Student: The target is the carboxypeptidase regulatory-like domain-containing protein from Planctomycetia.

Target sequence: MIQRISRATVCIMLAGCLTTFTACSTKPSYQEVEIYPTSGSVTVKGEPAYGAVVILHPQGDVGMTKGNRVFAKVKEDGTFAMTTYITEDGAPAGEYLATVIWPLDPNARGPSPDRLRGKYATASQSDLTVMVEEGENQIPPWEL

Starting minibinder: DEIEAEIRRLVEALGAGRPPEEIARLLDALADRYDEEFTRRFREILLSQTGGLSRRQVERQVRILEQYRFLFQVGAEPDPAQTADEFREVLAQ

A model of the two together, with the target as the first chain:
């Protein structure tokens, strides 16, 4: 009884008893937002920060579902491109603080000491700002 | 093989709505053994599901798992319950 009601009736009742196509996007609160290519580079004393993990922390509401992250892994040449939904697809427009953690072992499967000693490890400690605008975004190179 | 069995357990647990504690254990076990081969196998298993996910849904789930792994690797202590919710939200699309 309750399963039958929740399957068919939930779609109809959640659409206000009108029709499912009136609210055919009965998706949960999860919703993709427009994203824009966003790339940059990280060096430390002239060395590419290969294997560093970059996370962008929004400073306001950028429209993403809670829990989604904008992240990248720094490549061997020191460059990175942000991932939100699909590999290297970009980031939502908005203002961010970036965190950077550079594992001692870039292939470690668990926690590894941060070669940056936590200087950029949290949004409250980091001073790395990123502004993402519509279009292509090139973050100025970070010399950390 | 053992990696495939672990992946199938995770996929089945997510589809069955298993408790967050169980999802956490599965995610942590996979994060400890994760590499590029794991991601490839995870994608393949998701694509093989009957009645299954679109290619975009599969790639979204791969990204959620990779995010979990990278957060774990850097000691940011990812939240398994939140990760499980993200997996389920993609499925509801």
């Amino acid at each position: 009884m309750i399963q039958r009601i929740s399957r068919a009736t939930v779609c109809i009742m959640l659409a206000g008893c009108l029709t499912t196509f009136t609210a055919c996007s009965t998706k949960p609160s999860y919703q993709e937002v427009e994203i824009y290519p966003t790339s940059g580079s990280v060096t430390v004393k002239g060395e590419p920060a290969y294997g560093a993990v970059v996370i962008l922390h929004p400073q306001g509401d950028v429209g993403m579902t809670k829990g989604n992250r904008v992240f990248a892994k720094v490549k061997e040449d020191g460059t990175f491109a942000m991932t939100t939904y699909i590999t290297e697809d970009g980031a939502p427009a908005g203002e961010y603080l970036a965190t950077v953690i550079w594992p001692l072992d870039p292939n470690a499967r668990g926690p590894s000491p941060d070669r940056l000693r936590g200087k950029y490890a949290t949004a409250s400690q980091s001073d790395l700002t990123v502004m993402v605008e519509e279009g292509e975004n090139q973050i100025p190179p970070w010399e950390l | 093989d053992e990696i495939e069995a672990e992946i199938r357990r995770l996929v089945e647990a997510l589809g069955a709505g298993r408790p967050p504690e169980e999802i956490a254990r599965l995610l942590d076990a996979l994060a400890d053994r994760y590499d590029e081969e794991f991601t490839r196998r995870f994608r393949e298993i998701l694509l093989s599901q009957t009645g299954g996910l679109s290619r975009r849904q599969v790639e979204r789930q791969v990204r959620i798992l990779e995010q979990y792994r990278f957060l774990f690797q850097v000691g940011a202590e990812p939240d398994p319950a939140q990760t499980a919710d993200e997996f389920r939200e993609v499925l509801a699309q």

Tutor: All structures and binding outcomes here are computed predictions, not measurements.

Student: What happens with F to L at position 70, in the binder's fourth helix?

Tutor: The design ranks higher and becomes the current lead. Phenylalanine lies against target V53, F71 and K73. Leucine keeps only F71, while binder L71 gains contact with target R69. The smaller hydrophobic side chain may let the helix settle more comfortably.

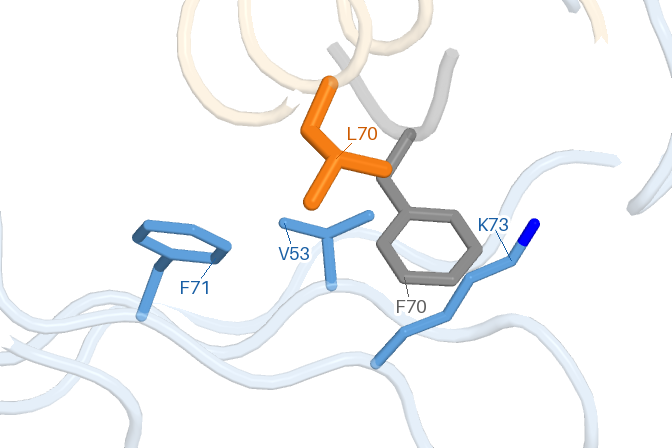
F to L at position 70 beside target V53, F71 and K73, with the old side chain gray, the new one orange and target residues blue. Dashes in these pictures mark polar contacts in a single prediction; the text goes by what most predictions agree on, which may be fewer bonds.

Student: And E to G at position 86, in the fifth helix?

Tutor: That is predicted to diminish binding, so E86 stays. Its hydrogen bond to the backbone of target N68 disappears, as do those from binder Q67 to target G67 and R69. Glycine has no side chain to reach this loop and may also loosen the helix.

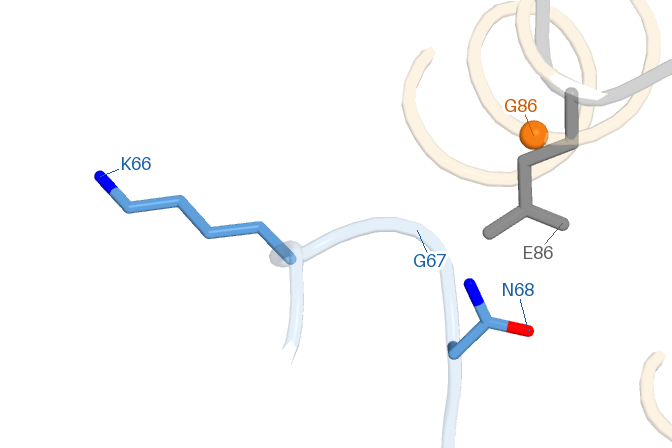
E to G at position 86, near target K66, G67 and N68.

Student: How about R to V at position 33, Q to R at position 73 and E to D at position 89?

Tutor: This ranks worse than the current lead. Binder position 33 loses a faint contact with target R109. Position 73 trades its hydrogen bond to target P106 for a backbone bond with S112, and the shorter D89 still touches target Y30 but no longer bonds to its backbone. The binder also shifts, and no single replacement can be blamed.

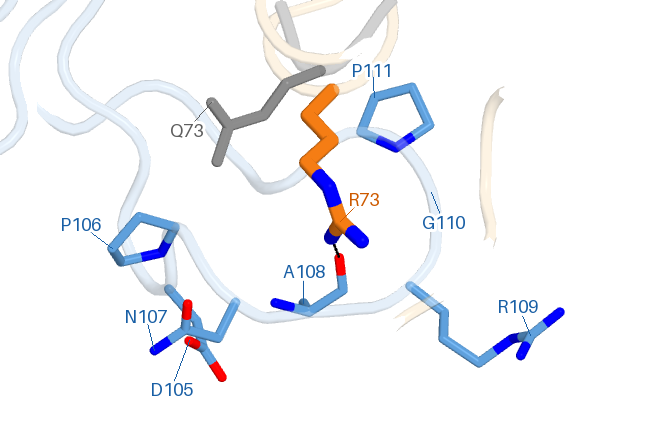
Q to R at position 73, beside the target loop from D105 to P111.

Student: What about Y to D at position 34, R to L at position 63 and L to E at position 71?

Tutor: The result is a poorer predicted binder and is set aside. Binder R63 hydrogen-bonds to the backbone of target R69 and T84 and rests against F71 and Y85. Leucine touches target T83 and I86 but cannot make those bonds. That loss may outweigh the new salt bridge from binder E71 to target R69. Position 34 remains peripheral.

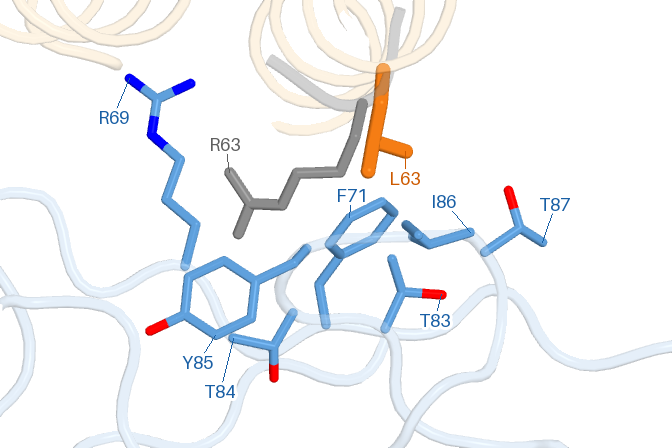
R to L at position 63, with target R69, F71 and T83 through T87.

Student: What does F to K at position 72 do?

Tutor: The ranking is essentially unchanged, and the current lead stands. The ring lies on target R109 and G110, whereas lysine only grazes P111 as the binder shifts. That aromatic contact seems dispensable.

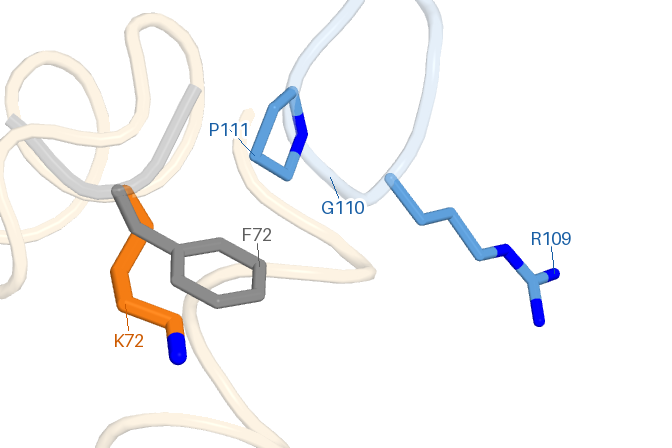
F to K at position 72, near target R109, G110 and P111.

Student: And D to E at position 85?

Tutor: It ranks about level, so D85 is kept. Neither side chain holds a contact with the target from this spot in the fifth helix, and the charge is the same.

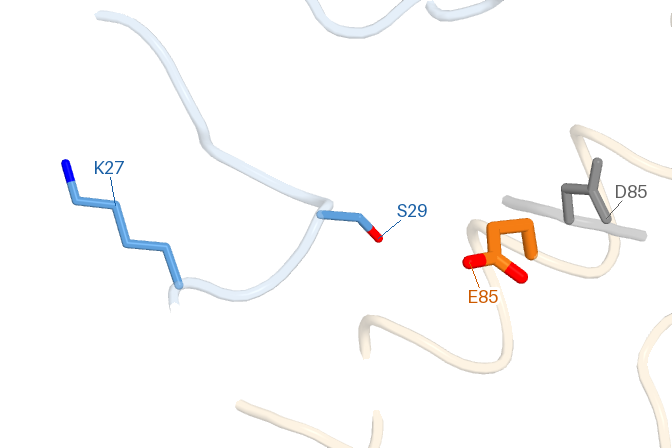
D to E at position 85, with target K27 and S29.

Student: The next round has F to R at position 72, E to D at position 77 and E to R at position 89. How does it fare?

Tutor: Together they are predicted to boost binding, and all three enter the current lead. Binder R72 only skims target R109 through P111, and position 77 stays out of contact. R89 meets target T65 where glutamate met Y30, and in the shifted complex binder E86 gains a hydrogen bond to T65 and contact with G67. A better fit along that target loop may explain the gain, which belongs to the group.

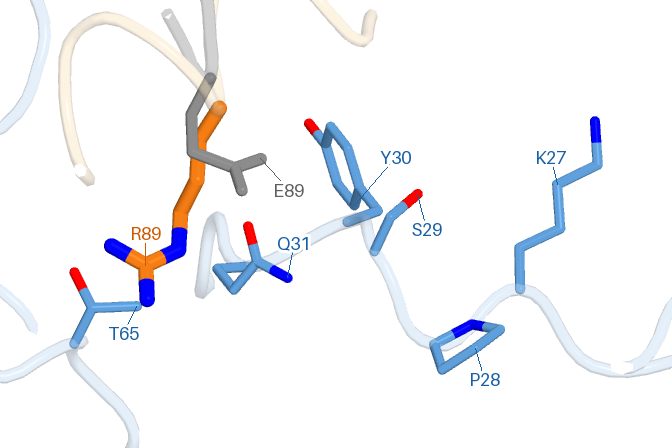
E to R at position 89, with target K27 through Q31 and T65.

Student: What follows from R to K at position 60, R to E at position 63 and L to Y at position 91?

Tutor: The design is far less likely to bind, by the model, and is dropped. Though still positive, binder K60 loses arginine's salt bridge to target E32. E63 bonds to target T87 but gives up arginine's contacts with N68, F71 and T83 through I86, plausibly because glutamate cannot donate hydrogen bonds to backbone carbonyls. Position 91 also leaves target L14, so the damage may be shared.

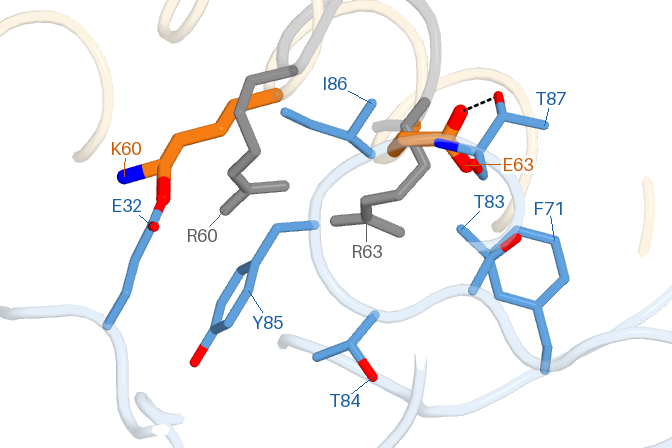
R to K at position 60 and R to E at position 63, with target E32, F71 and T83 through T87.

Student: What about Q to R at position 82 alone?

Tutor: It ranks far lower, so Q82 remains. From the fifth helix, glutamine touches target K66 and G67, while arginine keeps only G67. The binder moves, and its E86 loses the bond to target T65. Repulsion from the target's positive K66 is a plausible cause.

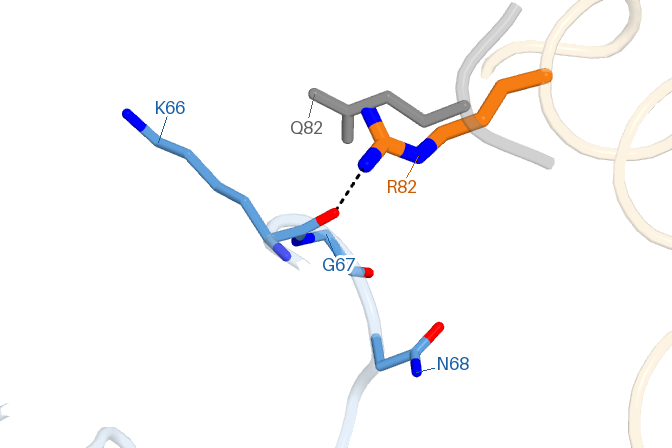
Q to R at position 82, beside target K66, G67 and N68.

Student: And L to W at position 71, in the fourth helix?

Tutor: That makes a much poorer predicted binder, and leucine stays. Tryptophan adds target I55 and F71 to leucine's contact with R69. However, the binder shifts, breaking the salt bridge from its R56 to target E32 and the bond from its Q67 to target R69. The bulky ring appears to gain surface at the expense of polar contacts elsewhere.

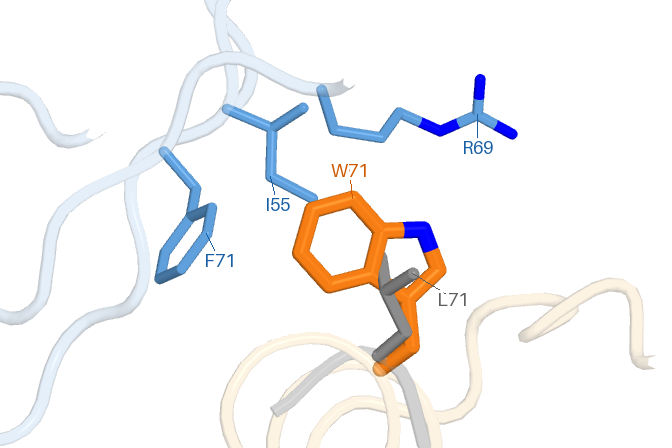
L to W at position 71, with target I55, R69 and F71.

Student: What comes of E to K at position 59, L to I at position 71 and L to G at position 91?

Tutor: This round ranks far worse and is not carried forward. In the current lead, E59 brushes target I86, L71 meets target R69 and L91 meets target L14. The variant cannot be placed reliably on the target, so there are no new contacts to explain the drop.

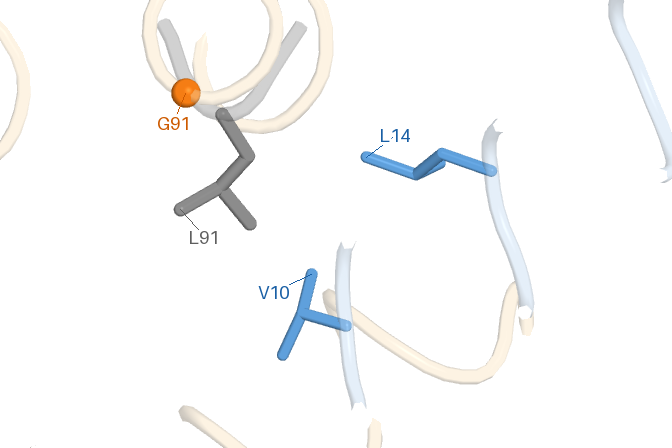
L to G at position 91, with the variant overlaid on the earlier design's pose near target V10 and L14.

Student: How about T to I at position 50, E to Q at position 86 and R to N at position 89?

Tutor: The combination ranks lower, leaving the current lead in place. Binder E86 and R89 both contact target T65. Their replacements go elsewhere, Q86 to target G67 and N68 and N89 to Y30, so losing T65 may contribute. Position 50 gives up only a glancing contact with target R7.

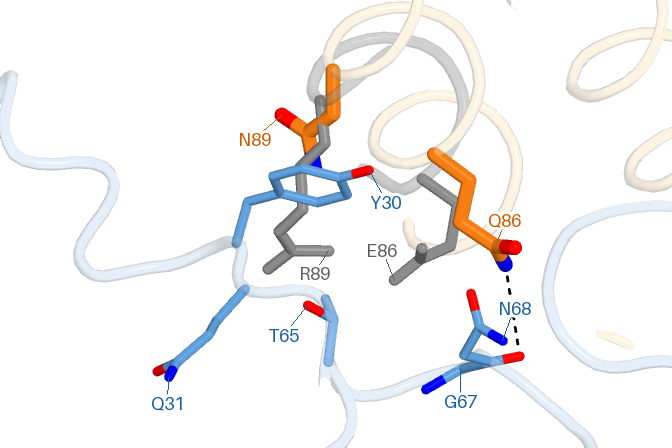
E to Q at position 86 and R to N at position 89, with target Y30, T65, G67 and N68.

Student: And Q to G at position 49, G to R at position 52 and Q to R at position 73?

Tutor: They are predicted to diminish binding sharply, and none is kept. Position 49, in the third helix, loses its packing and hydrogen bond with target I5, and binder R52 finds no lasting partner. R73 bonds to the backbone of target P106 and A108 but loses glutamine's contact with P103. Either loss could matter, as could the accompanying shift.

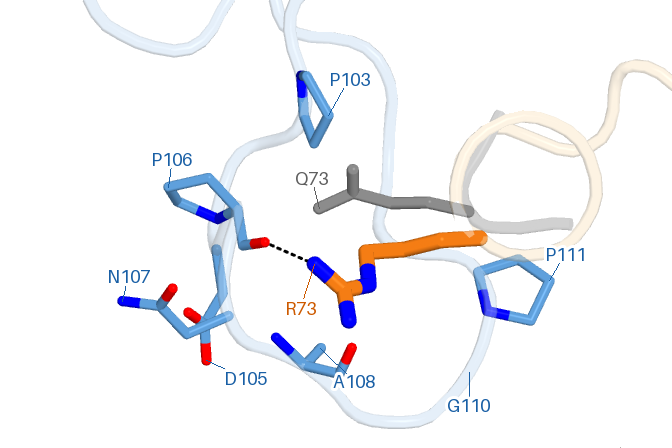
Q to R at position 73, with target P103, P106 and A108.

Student: What does G to E at position 52, in a binder loop, do?

Tutor: It gives a better predicted binder, which becomes the current lead. Glycine grazes target R7 and glutamate has no stable partner, so local contacts don't explain it. The benefit may be indirect: the binder repositions, bringing its D35 against target R109, its L70 against target K73 and its Q73 into a backbone bond with target S112, though some other contacts lapse.

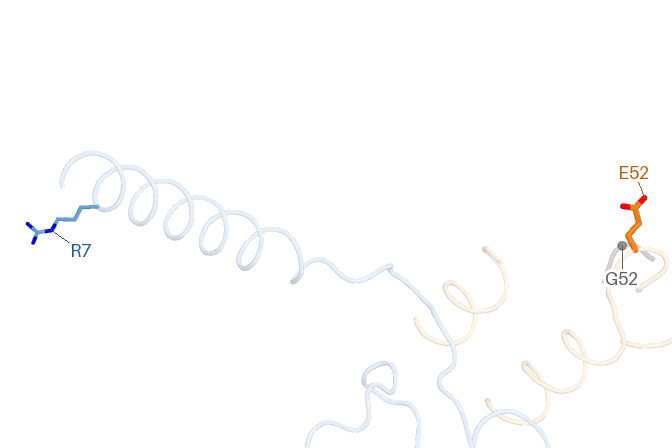
G to E at position 52, with target R7.

Student: What about R to K at position 56, R to L at position 63 and E to D at position 86?

Tutor: By the model, this is much less likely to bind, and the current lead holds. Binder K56 rests on target I86 instead of pairing with E32, and L63 lacks arginine's bond to target T84 and its contacts with F71 and Y85. Position 86 makes little contact either way. Every round that replaces R63 ranks lower, though none isolates it.

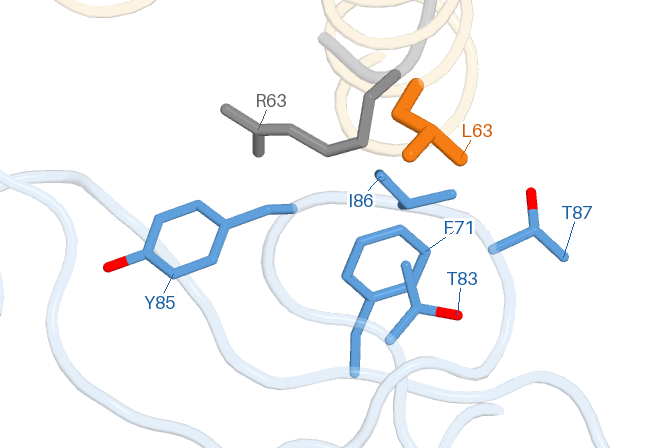
R to L at position 63, with the old binder overlaid on the new pose near target F71, T83, Y85 and I86.

Student: How do R to G at position 56, Q to N at position 73 and E to Y at position 86 fare?

Tutor: They rank worse and are left out. Binder G56 cannot form the salt bridge to target E32, and the shorter N73 only skims the target loop where glutamine bonds to P106, A108 and S112. Binder Y86 makes much broader contact than glutamate, reaching target Y30, T65, G67 and N68. This round cannot separate those effects.

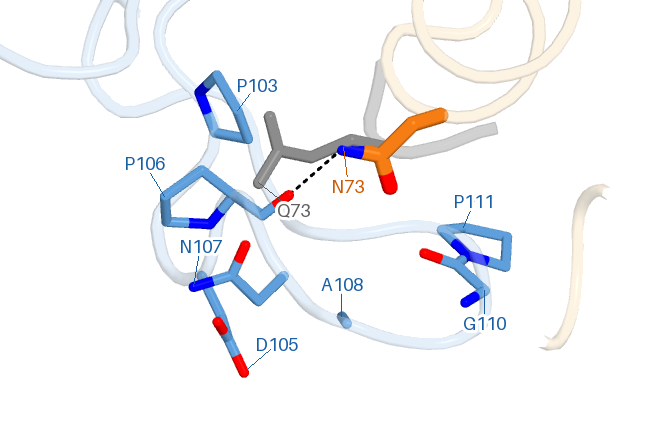
Q to N at position 73, with target P103, P106 and A108.

Student: And E to Y at position 86 by itself?

Tutor: It ranks far lower than the current lead, so glutamate stays. Where E86 lightly touches target G67 and N68, tyrosine again covers the loop and bonds to N68. Meanwhile binder E59, E66 and L70 lose contact with target I86, F71 and V53, respectively, suggesting that the ring unsettles the fourth helix. Tyrosine alone could therefore account for the previous round's decline.

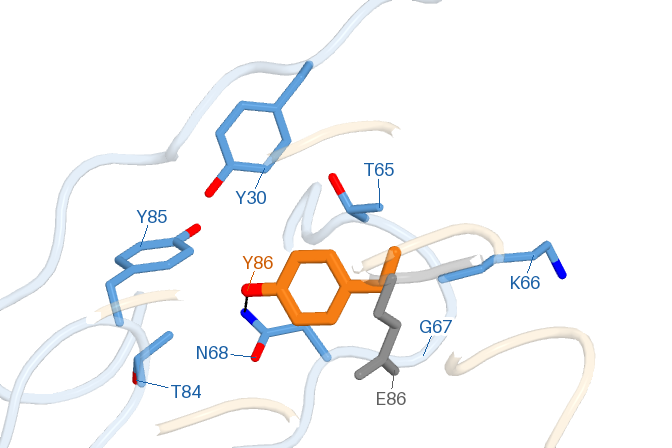
E to Y at position 86, with target Y30, T65 through N68, T84 and Y85.

Student: Which design ranks highest overall?

Tutor: The one carrying G to E at position 52, F to L at position 70, F to R at position 72, E to D at position 77 and E to R at position 89. It ranks far better than the start, and its interface is predicted with confidence.

Its sequence: DEIEAEIRRLVEALGAGRPPEEIARLLDALADRYDEEFTRRFREILLSQTGELSRRQVERQVRILEQYRLLRQVGADPDPAQTADEFRRVLAQ

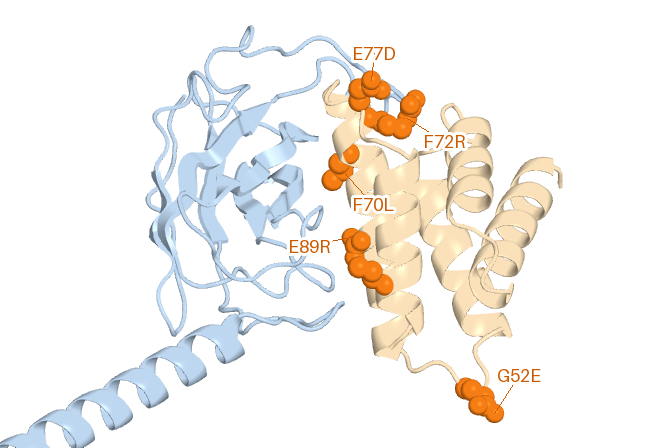
The whole final complex, with the target pale blue, the binder pale orange and side chains that differ from the start as orange spheres.

Student: What does this target want from a binder?

Tutor: The predictions favor an interface carried by the fourth helix, with moderately sized hydrophobic side chains: L70 on target V53, F71 and K73, L71 on target R69, and V74 on target V53 and I101. Leucine outranks the aromatic alternative at both 70 and 71.

Polar contacts flank that patch. Binder R56 and R60 pair with target E32, R63 lies along target T83 through Y85, and Q67 and Q73 hydrogen-bond to the backbone of target loops. Long hydrogen-bond donors appear to suit these sites, though that rests on modelled contacts and grouped replacements. Acidic binder D35 and E36 meet target R109 and K73.

At the edges, the predictions favor glutamate at binder positions 52 and 86 and glutamine at 82. They argue against arginine at 82, glycine or tyrosine at 86, and tryptophan at 71. A larger side chain that touches more of this target can still rank lower when existing contacts give way.